Biochemist: What does this patch of the toxin VapC ask of a binder? It is awkward: greasy side chains lie among charged and polar ones, so a partner has to bury the first without stranding the second. The target is ribonuclease VapC from a Microgenomates group bacterium: MLYLVDTDRVISYLKGRGGAVKQLQHLEGKLCLSVISLAEILEGIYFFGEIRQKVLALNMFLTGVKILDVDYRVVDEFAKARVVLRKQGNLIDNMDLLIASTALAHKLTLITGNKKHFERVKGLRLFKGSFAD

The starting binder, a 72-residue minibinder and the first current lead, is: DRMNEEKLLRRLVAKGFGDEYGNDKDLLVVLRQVYKMSKKRAKKFIKKLKKMYKEWLKENGLTPEEARRRSR

Predicted structure:
Amino acid sequence: MLYLVDTDRVISYLKGRGGAVKQLQHLEGKLCLSVISLAEILEGIYFFGEIRQKVLALNMFLTGVKILDVDYRVVDEFAKARVVLRKQGNLIDNMDLLIASTALAHKLTLITGNKKHFERVKGLRLFKGSFAD
Amino acid sequence: DRMNEEKLLRRLVAKGFGDEYGNDKDLLVVLRQVYKMSKKRAKKFIKKLKKMYKEWLKENGLTPEEARRRSR
């Protein structure tokens, strides 16, 4: 497993955005997803309706990814990264930091459309490919 | 493309999506909306998925009920 895919890329995939679908299909077998991102995706599905079809699409996508929990390794990375960011005055959203910390704990490259957001996290590798949505 | 479609079929088969008690109408919608398949292509996909699932059950010595219990 090489990559952790962020919430926004999965949402683009589920909407059928051709760039996201092509990108993530190309990376089949190498993708992880944080339970934090999964929670955000499910919240969106439950909020906006068409639940059966959207859950089906999500479940089809999930057949090709490994879901990563927030375990002690992730929590440890989160606490360390948060202390660094706090001392710098550069805090980011806690959900984003948990996603970043999952990538750090598992030594994964993060795929996100919000690269500026995550550039503050020391040691985090960001996928450099362009997104043709 | 054909390789991505074959990989998707194999993943879905292993997770029971070809089960005859599944909702073909919802699957058709997803294949058309997310994967941008024509209606004709999506129907062919579903037909192939169901055929592959039946073959997979036979190869693994499973009833549909046993396979459903082993799917998450």

Structural biologist: One caution first. Every structure and every effect here is computed, each effect by comparing the interface scores that a structure prediction model gives; nothing is measured.

Biochemist: Then take the first design: Phe17 to Tyr, Leu27 to Gln, Val30 to Ile and Lys36 to Ser. In the binder, Phe17 packs against target Leu56, Asn59, Met60 and Thr63. Leu27 touches target Met60, Val30 covers target Leu56, Ala57 and Met60, and Lys36 lies on target Gly16.

Structural biologist: It comes out far behind in the prediction, so the current lead stays. The model settles on no reliable arrangement, so no new contacts can be read. A likely factor is polarity, since Tyr and Gln both bring polar groups to a greasy patch, but the four mutations can't be separated.

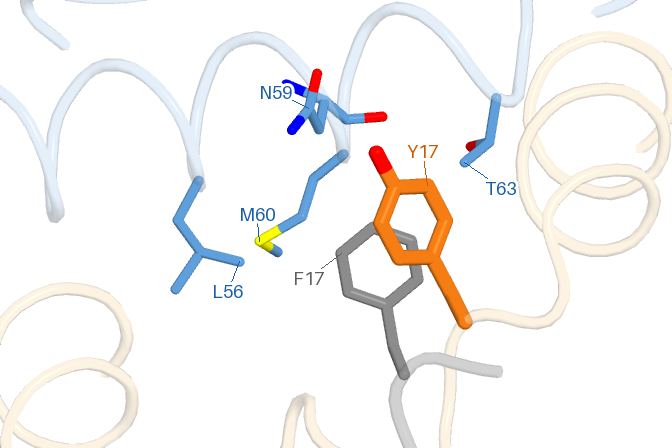
Binder Phe17 (gray) and its replacement Tyr (orange), laid onto the earlier pose beside target Leu56, Asn59, Met60 and Thr63 (blue). The close-ups each come from a single predicted structure, whose polar contacts are dashed; the text follows the consensus of the predictions, so the two can differ.

Biochemist: Next, Arg11 to Gln, Leu12 to Ala, Leu31 to Phe and Tyr35 to Ser. Arg11 forms a salt bridge with target Glu28 and a hydrogen bond to target Thr63. Leu12 packs on target Met60, Leu31 only grazes it, and Tyr35 stacks up contact and a hydrogen bond with target Tyr13.

Structural biologist: Predicted affinity is much lower, and again the binder has no dependable placement. The lead is unchanged. Gln is neutral and can't replace the charge pairing with Glu28, which probably hurts, though the smaller side chains at 12 and 35 may matter as much.

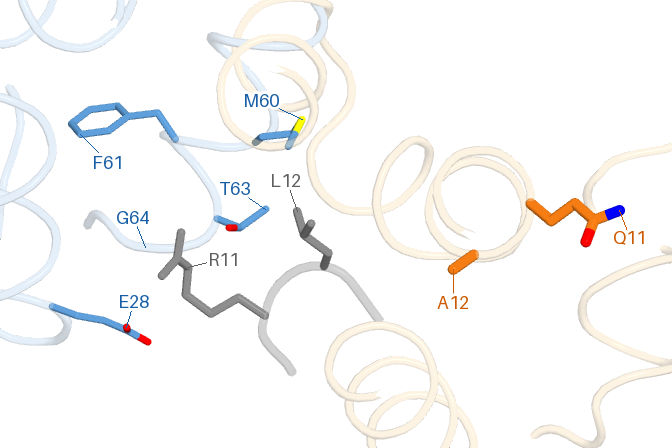
Binder Arg11 to Gln and Leu12 to Ala, laid onto the earlier pose near target Glu28, Met60, Phe61, Thr63 and Gly64.

Biochemist: What about Ala14 to Glu, Asn23 to Asp, Leu28 to Ala and Val34 to Ile? Ala14 and Leu28 have no lasting target contact, Asn23 brushes target Arg52, and Val34 packs on target Tyr13.

Structural biologist: This design is computed to be unfavorable, so it is dropped. Yet Asp23 gains a salt bridge with target Arg52, Ile34 reaches target Leu14 as well as Tyr13, and Lys36 hydrogen-bonds to the backbone of target Gly16. Binder Asn4 and Tyr35 lose their packing on target Gln25 and Tyr13. These contacts don't clearly explain the result.

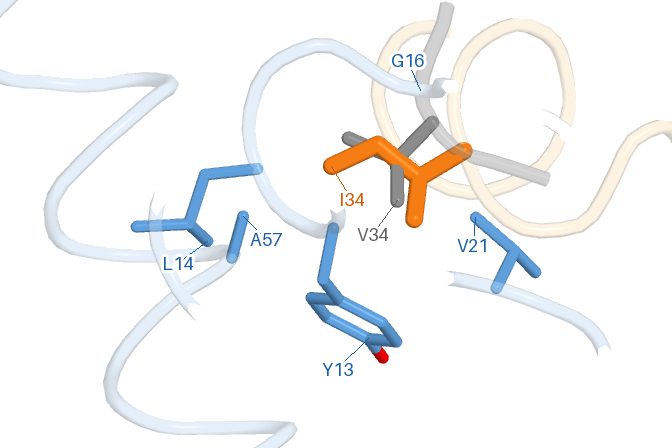
Binder Val34 to Ile, with target Tyr13, Leu14, Gly16, Val21 and Ala57.

Biochemist: Now Asn4 to Asp, Leu12 to Ile, Leu28 to Glu and Gln33 to Asn. Asn4 packs on target Gln25 and Leu12 on target Met60. Leu28 touches nothing steadily, and Gln33 skims target Lys15 and Gly16.

Structural biologist: The prediction barely moves, so the lead is kept. Ile12 shifts from target Met60 to Thr63, Asp4 nearly lets go of Gln25, and Asn33 still only skims. Binder Leu8 picks up Met60, while Lys7 loses target Glu28 and Val30 loses Met60. Gains and losses probably offset one another.

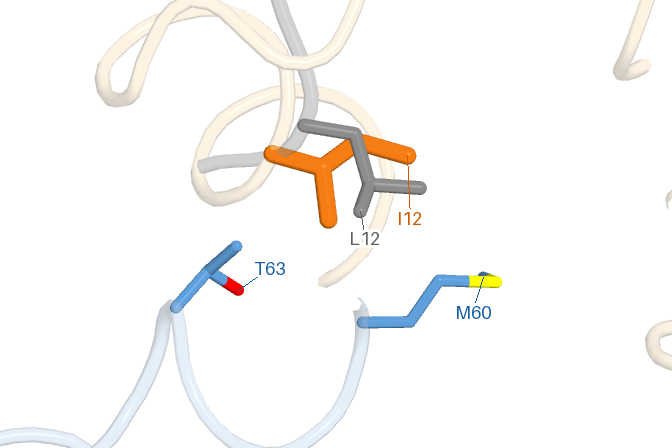
Binder Leu12 to Ile, with target Met60 and Thr63.

Biochemist: Next come Arg11 to Glu, Leu12 to Tyr, Lys15 to Asp and Val29 to Met. Arg11 pairs with target Glu28, Leu12 covers Met60, Lys15 rests on Thr63 and Val29 on Gln53.

Structural biologist: It is predicted to diminish binding severely, with no trustworthy pose, and goes no further. Glu11 would put a negative charge where the binder had paired a positive one with Glu28, so repulsion is a reasonable suspect.

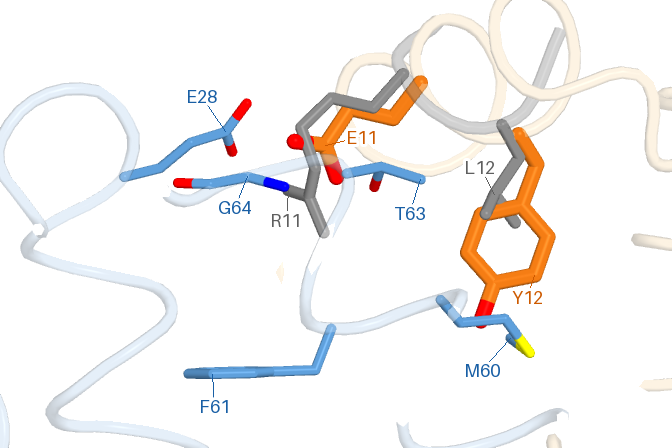
Binder Arg11 to Glu and Leu12 to Tyr, laid onto the earlier pose near target Glu28, Met60, Phe61, Thr63 and Gly64.

Biochemist: Consider Arg2 to Asn, Met3 to Phe, Gly22 to Val and Val34 to Ile. The first three positions have no steady contact, and Val34 packs on target Tyr13.

Structural biologist: This one comes out ahead in the prediction and becomes the current lead, with all four mutations carried forward. Asn2 packs on target Lys22, Phe3 on Gln25, and Val22 just reaches Leu56. Ile34 covers Tyr13 and Leu14, and its backbone hydrogen-bonds to Gln25. The added contact surface probably helps. Ile34 alone can't take the credit, because it also sat in a losing design.

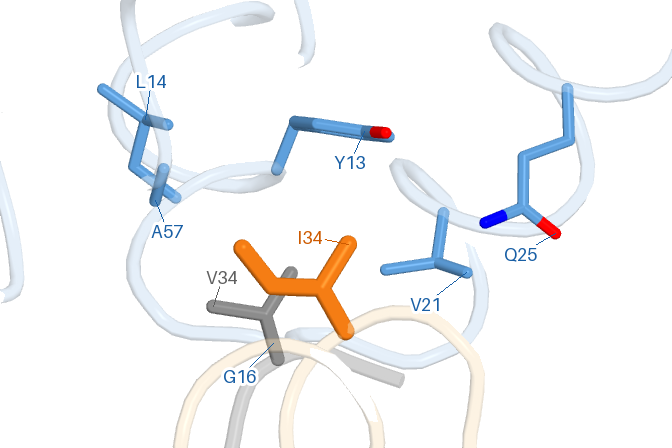
Binder Val34 to Ile, with target Tyr13, Leu14, Gly16, Val21, Gln25 and Ala57.

Biochemist: On that lead, try Asn2 to Arg, Leu8 to Phe, Arg11 to Glu and Leu27 to Ile. Asn2 packs on target Lys22, Leu8 touches nothing steadily, Arg11 pairs with Glu28, and Leu27 now packs on Leu56.

Structural biologist: Predicted affinity is far lower, and the lead holds. Phe8 does pack on target Met60, but Arg2 loses Lys22 and Ile27 only grazes Leu56 and Met60. Here the pose is readable, and Glu11 sits close to target Glu28, so like-charge repulsion is the likeliest penalty.

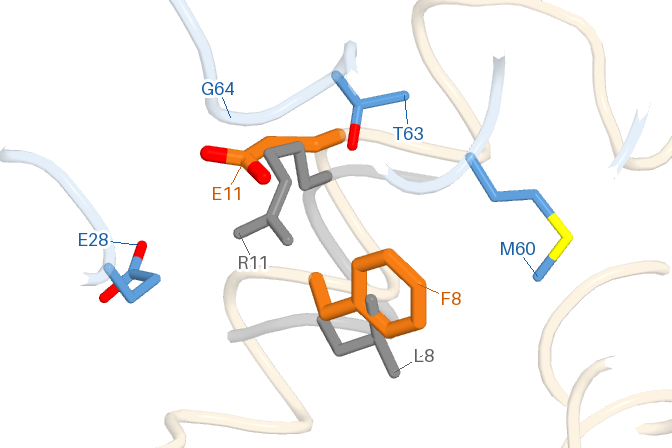
Binder Arg11 to Glu and Leu8 to Phe, with target Glu28, Met60, Thr63 and Gly64.

Biochemist: And Asn2 to Ser, Leu12 to Ile, Leu27 to Phe and Tyr35 to Ser? The old residues touch target Lys22, Met60 and Leu56 in turn, while Tyr35 hydrogen-bonds to Tyr13 and packs on Gln25.

Structural biologist: Computed to be strongly unfavorable, it leaves the lead in place and gives no contacts worth reading. Ser35 lacks the aromatic ring of Tyr, a plausible part of the loss, but the other changes can't be cleared.

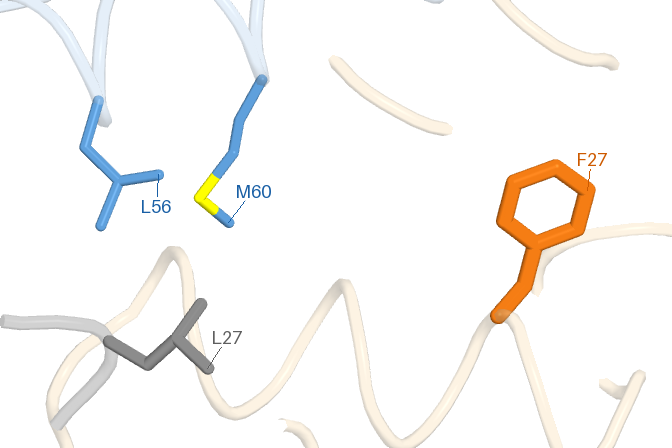
Binder Leu27 to Phe, laid onto the earlier pose near target Leu56 and Met60.

Biochemist: Next, Asn2 to Asp, Asn23 to Glu, Ile34 to Ser and Lys36 to Gln. Asn2 packs on target Lys22, Asn23 brushes Arg52, Ile34 covers Tyr13 and Leu14, and Lys36 hydrogen-bonds to the backbone of Gly16.

Structural biologist: It falls a long way behind, and the lead survives. Asp2 and Glu23 hold no steady contact, despite charges opposite to Lys22 and Arg52. Gln36 keeps its bond to Gly16 and adds Val21. Ser34 bonds to the backbone of Leu14 but loses the greasy packing, which small, polar Ser probably can't replace.

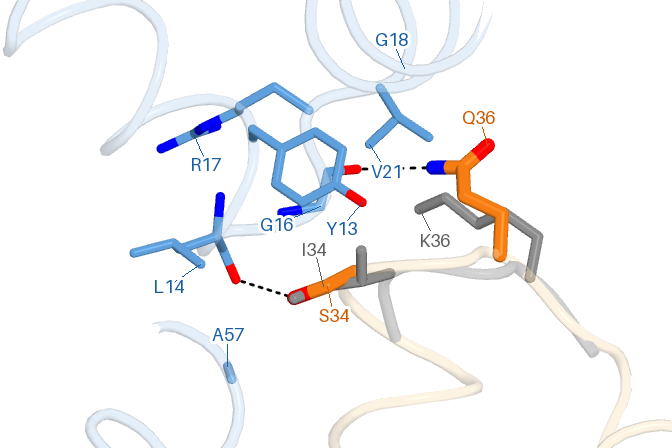
Binder Ile34 to Ser and Lys36 to Gln, with target Tyr13, Leu14, Gly16, Arg17, Gly18, Val21 and Ala57.

Biochemist: Then Asn2 to Arg, Phe3 to Met, Leu12 to Ile and Ile34 to Val. Those residues rest on target Lys22, on Gln25, on Met60, and on Tyr13 with Leu14.

Structural biologist: Binding is predicted to diminish, though less drastically, so the lead stands. Arg2 and Met3 both lose their contacts, and Ile12 moves to target Thr63. Val34 keeps Tyr13 and Leu14 but not the backbone bond to Gln25. The lost contacts near the chain's start may outweigh what Asn4 and Leu8 regain on Gln25 and Met60.

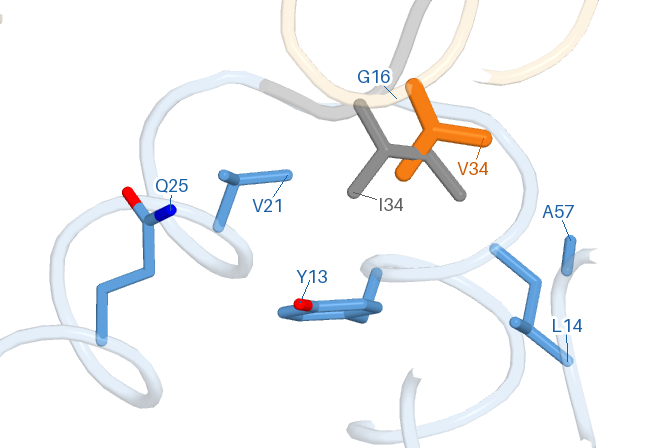
Binder Ile34 to Val, with target Tyr13, Leu14, Gly16, Val21, Gln25 and Ala57.

Biochemist: How do Phe17 to Ser, Leu27 to Phe, Val30 to Glu and Gln33 to Asn fare? Phe17, Leu27 and Val30 all pack on the greasy patch around target Leu56 and Met60, and Gln33 hydrogen-bonds to the backbone of Lys15.

Structural biologist: Very poorly: the computed affinity drops sharply, no firm pose emerges, and the lead is retained. Ser17 and Glu30 bring polarity and charge to a greasy surface, which is probably costly.

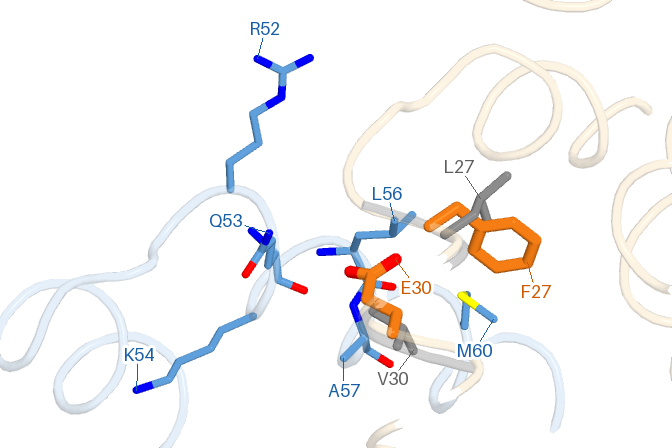
Binder Val30 to Glu and Leu27 to Phe, laid onto the earlier pose near target Arg52, Gln53, Lys54, Leu56, Ala57 and Met60.

Biochemist: Now Lys7 to Ala, Lys15 to Arg, Asn23 to Ile and Asp26 to Gly. Lys7 grazes target Glu28, Lys15 packs on Thr63, and Asn23 brushes Arg52. Asp26 has a salt bridge with Arg52 and a hydrogen bond to Gln53.

Structural biologist: This design is well behind and isn't adopted. Ala7 and Arg15 keep roughly the old contacts, and Ile23 has none. Gly26 barely meets target Leu56; with no side chain, it can't pair with Arg52, the likeliest loss.

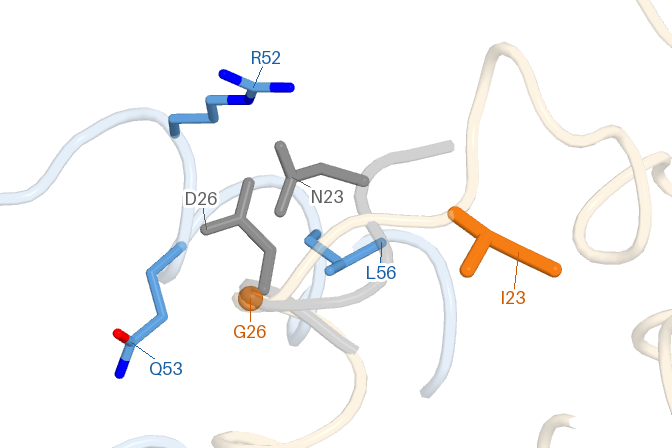
Binder Asp26 to Gly and Asn23 to Ile, with target Arg52, Gln53 and Leu56.

Biochemist: Next, Tyr21 to Arg, Leu27 to Met, Gln33 to Asn and Arg72 to Gln. Positions 21 and 72 touch nothing steadily, Leu27 packs on target Leu56, and Gln33 bonds to the backbone of Lys15.

Structural biologist: It is predicted to boost binding, and all four mutations enter the new current lead. Met27 covers target Met60 as well as Leu56, and long, greasy Met plausibly suits that spot. Asn33 gives up the bond and only skims Leu14, Lys15 and Gly16, while Arg21 and Gln72 still touch nothing steadily. The gain can't be assigned to one change.

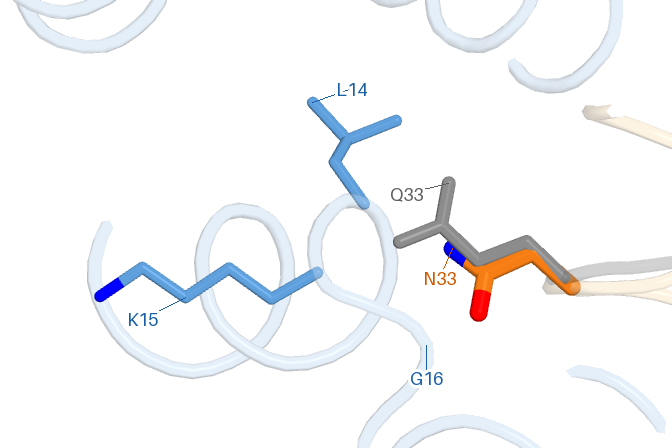
Binder Gln33 to Asn, with target Leu14, Lys15 and Gly16.

Biochemist: From there, Phe3 to Ser, Asn33 to Leu, Ile34 to Leu and Tyr35 to Ser. Phe3 packs on target Gln25, and Asn33 skims the Leu14 to Gly16 stretch. Ile34 covers Tyr13 and Leu14, and Tyr35 bonds to Tyr13.

Structural biologist: Predicted affinity plunges, the pose is unreliable, and the lead remains. Two aromatic rings are lost at once, at 3 and 35, which may well be the cause.

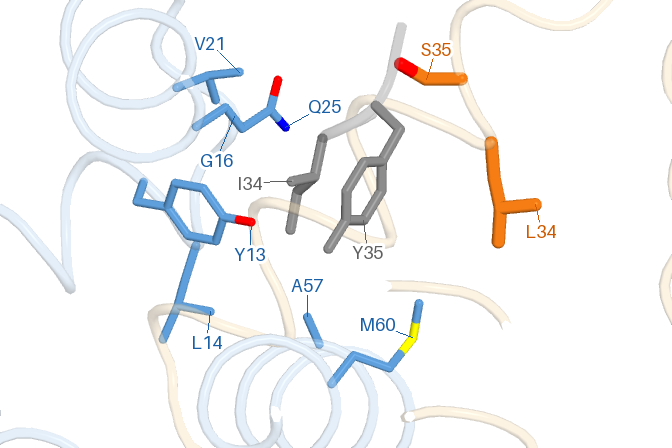
Binder Ile34 to Leu and Tyr35 to Ser, laid onto the earlier pose near target Tyr13, Leu14, Gly16, Val21, Gln25, Ala57 and Met60.

Biochemist: What of Asn2 to Lys, Leu12 to Tyr, Ile34 to Val and Tyr35 to Asp? The old residues touch target Lys22; Met60; Tyr13 and Leu14; and, for Tyr35, Tyr13 and Gln25.

Structural biologist: The model places it far below the lead, which is kept. Tyr12 packs on target Met60 and Thr63, but Lys2 loses Lys22, Val34 keeps only Tyr13, and Phe3 lets go of Gln25. Asp35 bonds to Gln25 but loses Tyr13, presumably because it has no ring to offer.

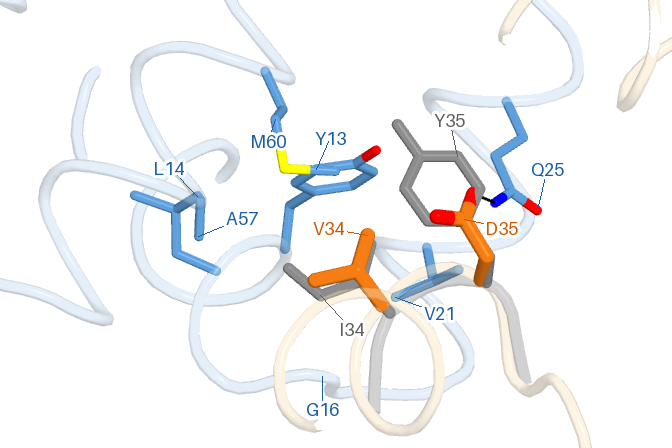
Binder Ile34 to Val and Tyr35 to Asp, with target Tyr13, Leu14, Gly16, Val21, Gln25, Ala57 and Met60.

Biochemist: And Phe3 to Arg, Lys15 to His, Asp26 to Met and Tyr35 to Ser? Phe3 packs on target Gln25, Lys15 on Thr63, Asp26 pairs with Arg52, and Tyr35 bonds to Tyr13.

Structural biologist: It is computed to be highly unfavorable, without a credible pose, and is set aside. Uncharged Met26 can't form the salt bridge with Arg52, a probable contributor beside the loss of Tyr35.

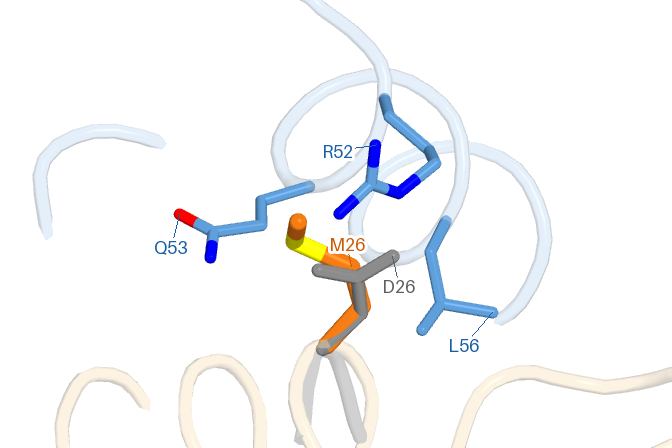
Binder Asp26 to Met, laid onto the earlier pose near target Arg52, Gln53 and Leu56.

Biochemist: So which design is best overall?

Structural biologist: The one carrying Asn2, Phe3, Arg21, Val22, Met27, Asn33, Ile34 and Gln72. It is predicted to be far better than the start, with a confident modelled interface: DNFNEEKLLRRLVAKGFGDERVNDKDMLVVLRNIYKMSKKRAKKFIKKLKKMYKEWLKENGLTPEEARRRSQ

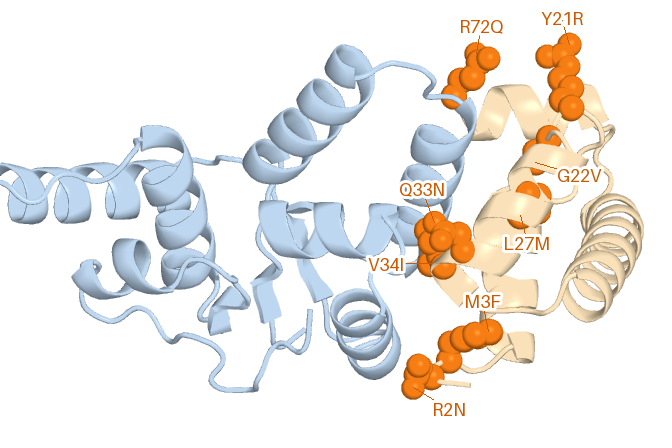
The whole final complex, with the target in pale blue, the binder in pale orange, and the side chains that differ from the start as orange spheres.

Biochemist: What, then, does this target want from a binder?

Structural biologist: The predictions favor a greasy center with charges matched around it. Binder Phe17, Met27 and Val30 cover target Leu56 and Met60; polar or charged replacements there appear only in losing designs. Position 12 also wants a greasy residue, and Ile is tolerated in one design that breaks even.

Charge matters at two places. Position 11 needs a positive side chain facing target Glu28, and Glu is the one to avoid. Position 26 favors Asp, facing target Arg52.

At the other end, keep Tyr35 against target Tyr13, since every design that replaces it falls far behind, always alongside other changes. Ile34 suits target Tyr13 and Leu14, while Ser loses that packing. Asn2 and Phe3 add contact with target Lys22 and Gln25, and no replacement tried at either holds on in a readable pose. Because mutations come in fours, these are leanings, not proofs, and whether the binder truly binds is still unknown.